Student: An exposed tryptophan on a helix marks this site on a bacterial GIY-YIG domain-containing protein. The binder is an antibody Fv, numbered sequentially along each chain.

The target is: MKQPCVYLLASGFHGTLYLGVTTDLIRRIDQHKRNLVAGFTRRYHVHTLVWYEQHPTLDSAIPREKALKQWKRAWKIELIEQNNPRWLDLYPGLL

The starting design is: VH: QVQLVQSGAEVKKPGSSVKVSCKASGGTFSSPLFHWVRQAPGQGLEWIGRIDADDGDTNYNQKFKGRATITADKSTSTAYMELSSLRSEDTAVYYCARPNLSTQEQFVYWGQGTLVTVSS VL: QIQLTQSPSSLSASVGDRVTITCSASSSLSLLYWYQQKPGKAPKAWIYYASTLASGVPSRFSGSGSGTDYTLTISSLQPEDFATYYCQQYLSNIFTFGGGTKVEIK

Here is the predicted structure of the unmutated complex.
Amino acid sequence: MKQPCVYLLASGFHGTLYLGVTTDLIRRIDQHKRNLVAGFTRRYHVHTLVWYEQHPTLDSAIPREKALKQWKRAWKIELIEQNNPRWLDLYPGLL
Amino acid sequence: QVQLVQSGAEVKKPGSSVKVSCKASGGTFSSPLFHWVRQAPGQGLEWIGRIDADDGDTNYNQKFKGRATITADKSTSTAYMELSSLRSEDTAVYYCARPNLSTQEQFVYWGQGTLVTVSS
Amino acid sequence: QIQLTQSPSSLSASVGDRVTITCSASSSLSLLYWYQQKPGKAPKAWIYYASTLASGVPSRFSGSGSGTDYTLTISSLQPEDFATYYCQQYLSNIFTFGGGTKVEIK
Repeated sequence: MKQPCVYLLASGFHGTLYLGVTTDLIRRIDQHKRNLVAGFTRRYHVHTLVWYEQHPTLDSAIPREKALKQWKRAWKIELIEQNNPRWLDLYPGLL
Repeated sequence: QVQLVQSGAEVKKPGSSVKVSCKASGGTFSSPLFHWVRQAPGQGLEWIGRIDADDGDTNYNQKFKGRATITADKSTSTAYMELSSLRSEDTAVYYCARPNLSTQEQFVYWGQGTLVTVSS
Repeated sequence: QIQLTQSPSSLSASVGDRVTITCSASSSLSLLYWYQQKPGKAPKAWIYYASTLASGVPSRFSGSGSGTDYTLTISSLQPEDFATYYCQQYLSNIFTFGGGTKVEIK
């Protein structure tokens, strides 16, 4: 079963960040990487999956995404670097 | 886990200053944030301000009108809060507090508190 | 800065009672946080994101609300629940606490 996720994309190491929420992480990241999602990530080439968090329900994921939207950049960087200090693309590991 | 140990109780006269310390230990990948929160006897919690110990960035509650100064020493994992021009209404327990990395908006780790008494 | 007003400031209740306390914000919030504090002790994180219980918090506690109006509810009050409860917000790098609601034994 696919799980809701909150995720962060980056344009590169310490690059521009994009925050999103989805019910199918693999499909959603593939869409971003193929520029099939209109808006910010297509416009600014923000396609590297640098962090994600699985949730049991969308009702759990949505409040988390709202909270992270209010975070300053330095806090999001600390969250990424806890387990991904080099900002490696996590997408291949999902496949 | 993260532990926060604060300096001991102080008795101060009006018009003087106090500097309270908070030493952090334990916890790999701890948040760099130190917050200061006070509580007057029988009263509620009041946020004073915070520092990011990694880059020195600070934010303050406007109520303290530049009377509070928060600093940190990264090498000793210690934060300090100095409150100047003390008045009797500054009598309170002063807590340091820190979030965990995953929920930076909520204070999860608290020091034991430092009682500061301001009396003539 | 956002003001948080808690209501009531205190209440007396018996073991087994349903208790509801409120937190009202001066402007709309995305999320709200709650703490429990017992006398002589530091506060404990209790509820985050308005409705998610912190680890170890009994299921008799619940939180709800959005915008400007939030509640904490204890479905069946227990002896260990007699404490003061504070709401807290974070917006634009500023943290604010409500004034607290003291829950006392009747």

How do they meet?

Tutor: Every structure and binding effect here is predicted from modelled interfaces, not measured. That tryptophan, target W75, touches VH L33, VH Q104 and VL Y90. CDR-H3 covers target W71, while VL L31 and Y49 rest along the helix bearing target P63, R64 and A67. Each mutant is compared with its parent, the best design so far, and only an improvement is carried forward.

Student: Is VH S102I/VL Y49R a gain, a loss or neutral for binding?

Tutor: A large predicted loss. In the parent, both residues hydrogen-bond to target R64, the serine through a backbone bond. The mutant has no reliable pose, though arginine beside R64 suggests repulsion.

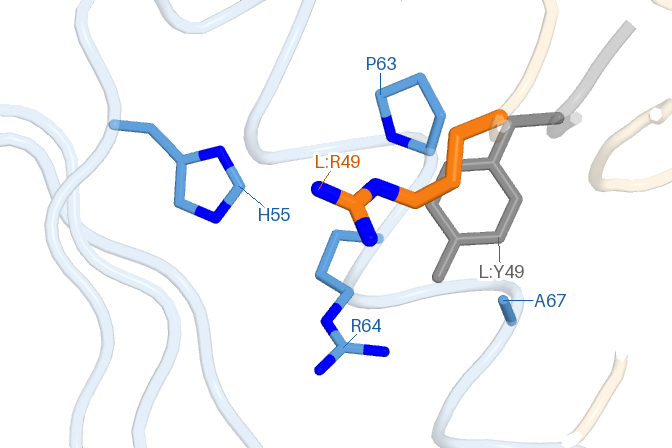
VL Y49R, old side chain gray and new orange, with target H55, P63, R64 and A67 in blue. In every panel, a dashed line is a polar contact in that particular model; the text counts only contacts that most of the models share.

Student: Is VH D54E/T103N worse at binding than the parent?

Tutor: No, they're predicted to be comparable. VH 54 stays acidic near target E78, and VH 103 still only grazes target R64 and W71. VH F29 loses its packing against target Q82 at no evident cost.

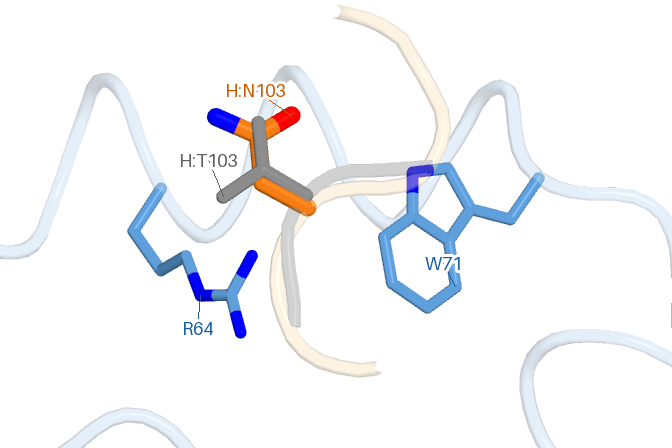
VH T103N with target R64 and W71.

Student: Consider VH S102G/VL Y49E. Does it raise, lower or preserve binding?

Tutor: It lowers predicted binding sharply, leaving no dependable pose. Glutamate might seem to suit target R64, but it lacks the ring that lies against target P63, R64 and A67. Glycine may also loosen CDR-H3.

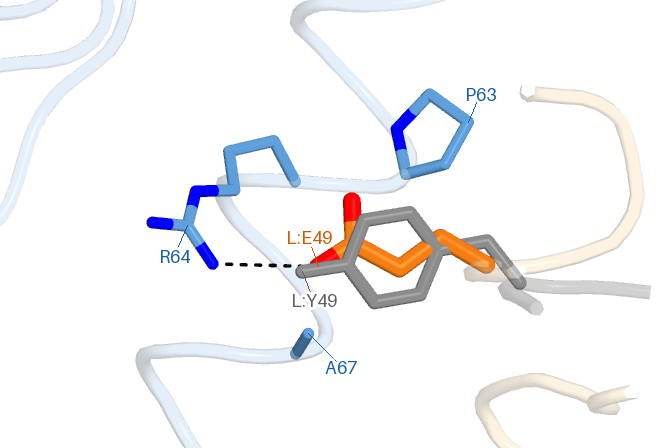
VL Y49E with target P63, R64 and A67.

Student: Might VH E105T/VL L31D/VL F95D bind more poorly?

Tutor: Yes, far poorer binding is expected. The parent's VH E105 hydrogen-bonds to target W71, VL L31 nestles against target P63, K66 and A67, and VL F95 skims target W75. The new contacts are uncertain, but partly burying aspartates is plausibly costly.

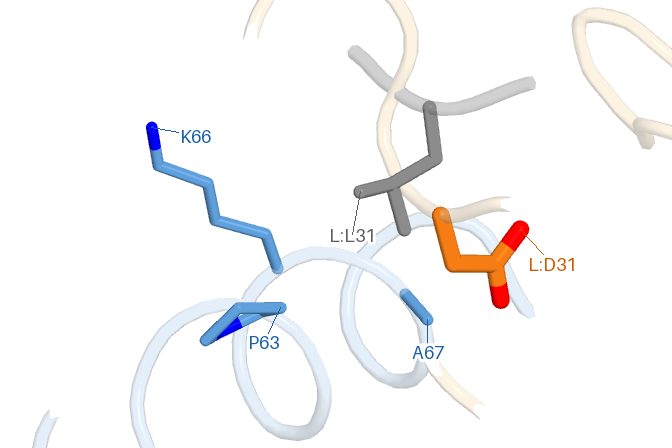
VL L31D with target P63, K66 and A67.

Student: Does VH Q104L bind less or more avidly than the parent?

Tutor: About equally, by prediction. Leucine lies against target W71 and W75 as glutamine does, suggesting that covering those rings matters more than having an amide.

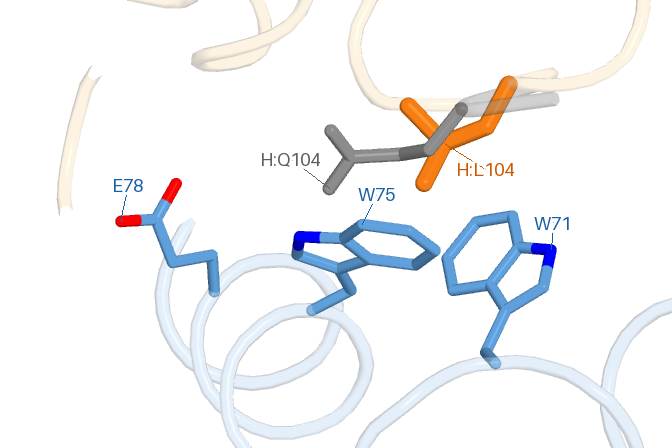
VH Q104L with target W71, W75 and E78.

Student: How would you label VH L33M/VH D57W/VL Y49D: gain, loss or neutral?

Tutor: A large computed loss, with no trustworthy pose. It removes VH D57's salt bridge to target K72 and the tyrosine against target R64, and alters a contact with target W75. Any of these could contribute.

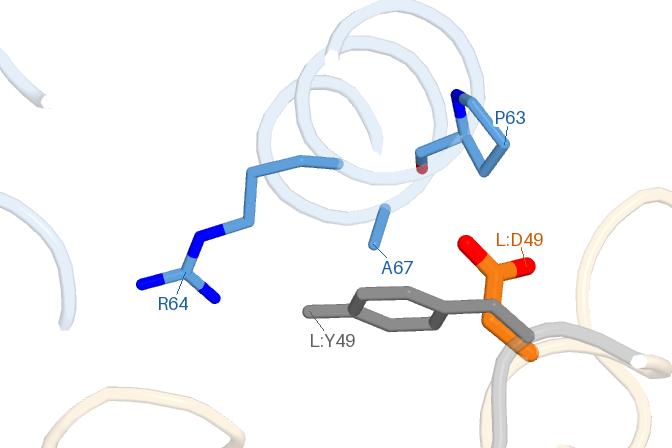
VL Y49D, overlaid on the parent's pose, with target P63, R64 and A67.

Student: Is VH L101T a worse binder than the parent?

Tutor: No, the predictions are comparable. Leucine's packing against target E78 and Q82 gives way to a hydrogen bond from threonine to Q82, apparently an even trade.

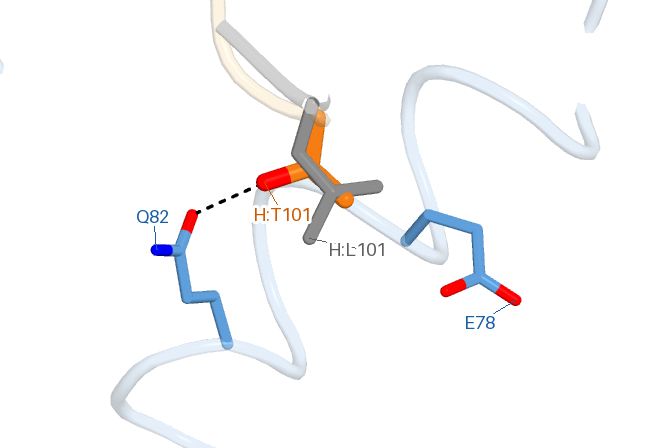
VH L101T with target E78 and Q82.

Student: Take VH Q104Y/VL L31W/VL L91T. Is binding raised, lowered or preserved?

Tutor: Greatly lowered in the prediction, and the binder cannot be placed with confidence. Larger rings may crowd target W71 and W75 at VH 104, or target P63, K66 and A67 at VL 31. The parent's VL L91 only brushes target Q70.

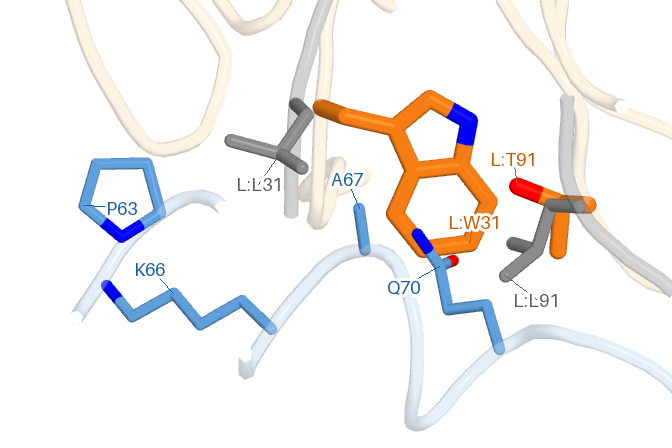
VL L31W/L91T, overlaid on the parent's pose, with target P63, K66, A67 and Q70.

Student: Would you expect VH S102I alone to bind more poorly?

Tutor: Yes, poorer binding is expected. The backbone hydrogen bond to target R64 survives, so the contacts don't explain it. The drop is smaller than with VL Y49R included, suggesting that arginine does harm of its own.

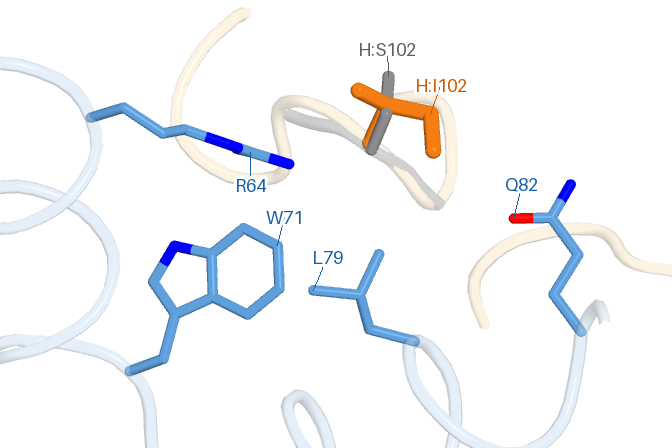
VH S102I with target R64, W71, L79 and Q82.

Student: Does VH Q104N/E105D bind less or more avidly?

Tutor: Less avidly, as modelled. Asparagine still meets target W71 and W75, but aspartate loses glutamate's hydrogen bond and packing with W71. Shorter reach is a likely cause, though contacts also shift elsewhere.

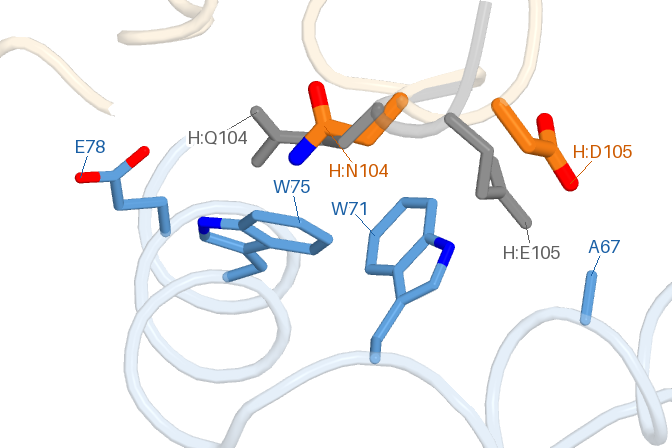
VH Q104N/E105D with target A67, W71, W75 and E78.

Student: Gain, loss or neutral for VH F29E?

Tutor: Neutral, by prediction. Phenylalanine leans on target Q82 and glutamate scarcely reaches it, so that contact seems dispensable.

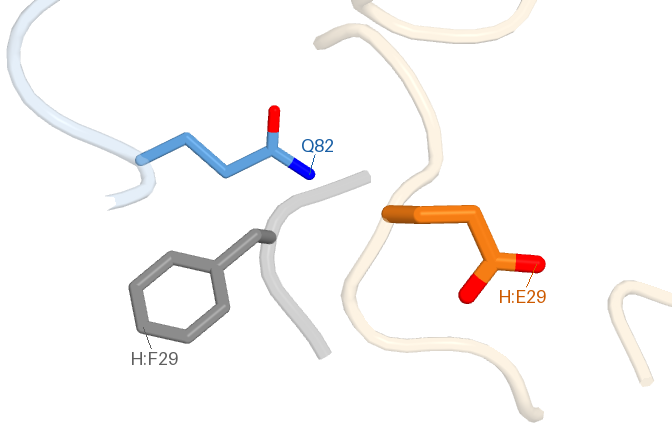
VH F29E with target Q82.

Student: Is VL L31I/Y49E worse at binding than the parent?

Tutor: Yes, it's predicted to be far worse, without a credible pose. Both original residues sit against target P63 and A67. Losing the tyrosine is again a suspect, but isoleucine's different branching could also spoil the fit.

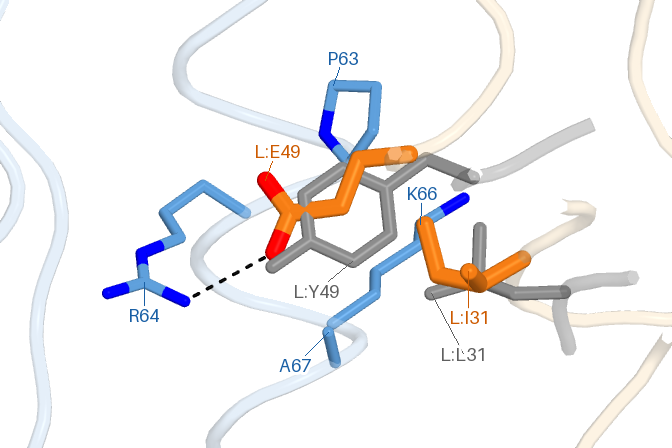
VL L31I/Y49E with target P63, R64, K66 and A67.

Student: Consider VH S102W. Does it raise, lower or preserve binding?

Tutor: It preserves predicted binding, and the backbone hydrogen bond to target R64 remains. Bulk alone therefore can't explain isoleucine's result; perhaps branching next to the backbone suits this loop poorly.

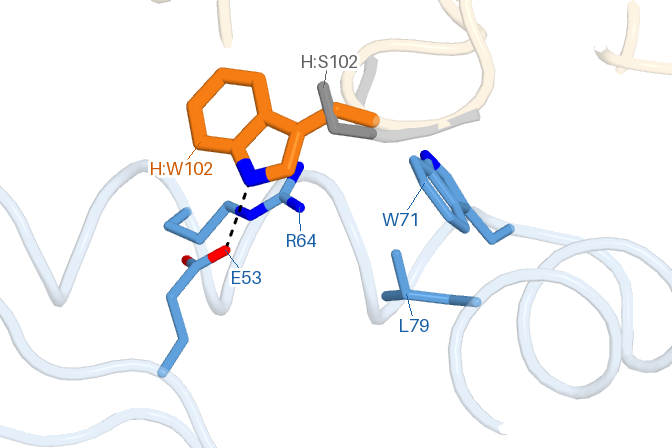
VH S102W with target E53, R64, W71 and L79.

Student: Might VH R50Y bind more poorly?

Tutor: No, it's expected to bind better. Arginine puts a positive charge near target K72, whereas neutral tyrosine makes only glancing contact. Relief of repulsion is the likely benefit, and this mutant becomes the parent.

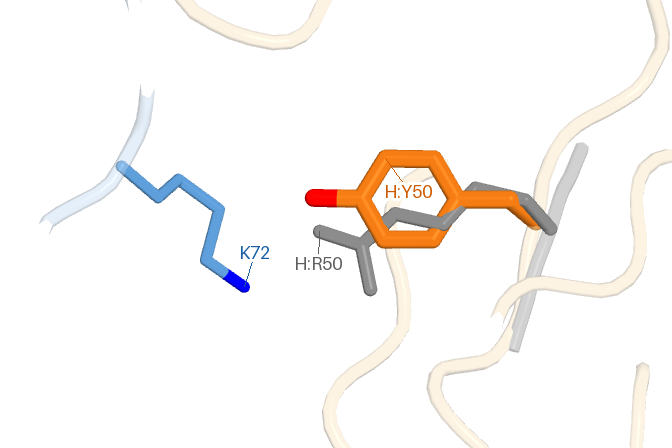
VH R50Y with target K72.

Student: Does VH Y50W/VL Y49Q bind less or more avidly than this parent?

Tutor: Less avidly, by prediction. Tryptophan gains packing against target K72 and W75, but glutamine hardly reaches target R64, giving up the tyrosine's hydrogen bond and packing. That loss probably dominates. Both tyrosines stay.

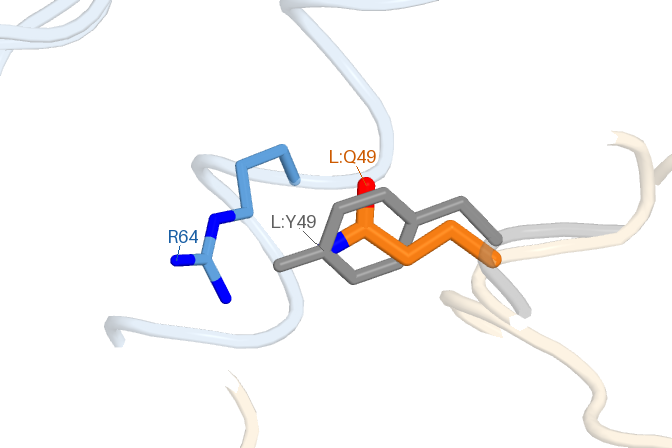
VL Y49Q with target R64, the parent overlaid on the mutant's pose.

Student: How would you label VH F29S/VH D54N/VL T52R?

Tutor: A predicted gain, and the new parent. VH N54 hydrogen-bonds to target E78, where aspartate sets acid against acid. VL R52 reaches a hydrogen bond with target S60, where threonine has no lasting contact. VH S29 gives up a faint touch on target Q82. Either new bond could help, but their shares can't be separated.

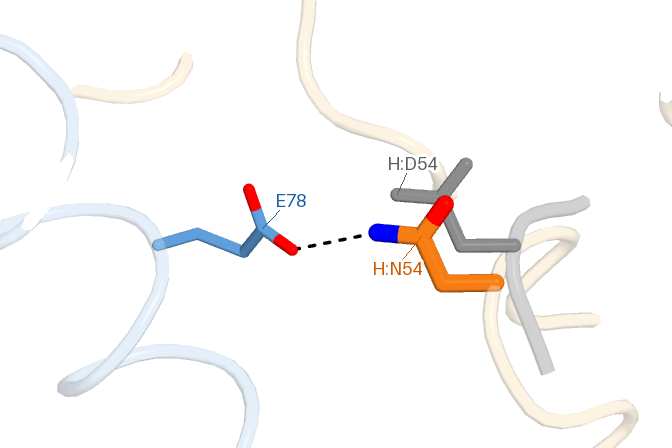
VH D54N with target E78.

Student: Is VH L101P/T103N worse at binding than that parent?

Tutor: No, it's predicted to be better, and both substitutions are kept. Proline meets target E78 and Q82 as leucine does, and VH 103 still skims target R64 and W71. Elsewhere, VH Y50 settles against target W75 and VL S30 against target A67, while VL Y49 leaves target P63 and A67, and VL Y90 loses a hydrogen bond to target Q70. These contacts give no clear explanation; proline may stiffen the loop, but it isn't tested alone.

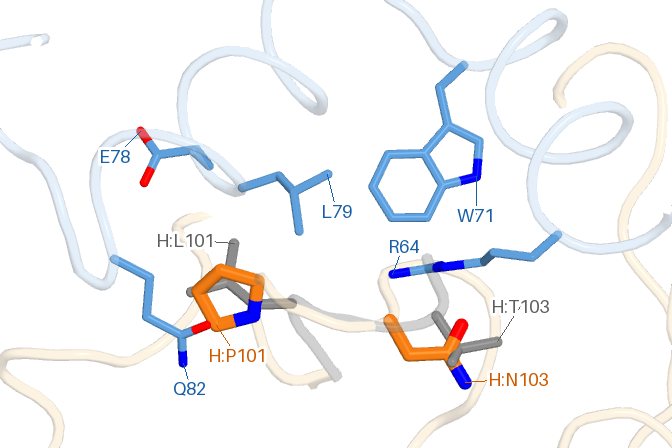
VH L101P/T103N with target R64, W71, E78, L79 and Q82.

Student: Which design is best overall?

Tutor: This one, carrying VH F29S/R50Y/D54N/L101P/T103N and VL T52R. It is predicted to bind far better than the start, with a confidently modelled interface.

Its sequence is: VH: QVQLVQSGAEVKKPGSSVKVSCKASGGTSSSPLFHWVRQAPGQGLEWIGYIDANDGDTNYNQKFKGRATITADKSTSTAYMELSSLRSEDTAVYYCARPNPSNQEQFVYWGQGTLVTVSS VL: QIQLTQSPSSLSASVGDRVTITCSASSSLSLLYWYQQKPGKAPKAWIYYASRLASGVPSRFSGSGSGTDYTLTISSLQPEDFATYYCQQYLSNIFTFGGGTKVEIK

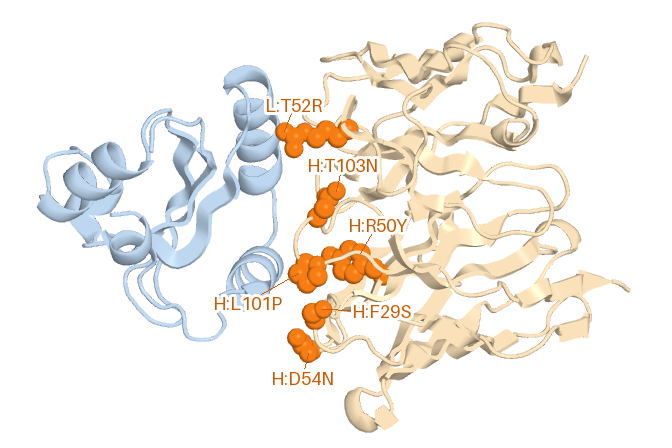
The final complex, target pale blue and binder pale orange, with side chains that differ from the start as orange spheres.

Student: So what does this target want from a binder?

Tutor: The predictions favor covering its tryptophans. VH L33, VH Y50, VL Y90 and VL F95 surround target W75, while glutamine or leucine at VH 104 spans that ring and target W71. At VH 105, glutamate has the length to hydrogen-bond to W71.

Along the helix bearing target R64, they favor tyrosine at VL 49 and leucine at VL 31. Every mutant replacing either fares worse, although always alongside other substitutions. Nearby, a long hydrogen-bond donor, VL R52, reaches target H55 and S60.

They also favor matching local charge: neutral residues at VH 50 and 54, beside target K72 and E78, with VH D57 keeping its salt bridge to K72. In CDR-H3, they favor VH P101 together with N103, and serine or tryptophan at VH 102. They argue against isoleucine there, against shortening VH 104 and 105 together, and against placing like charges face to face.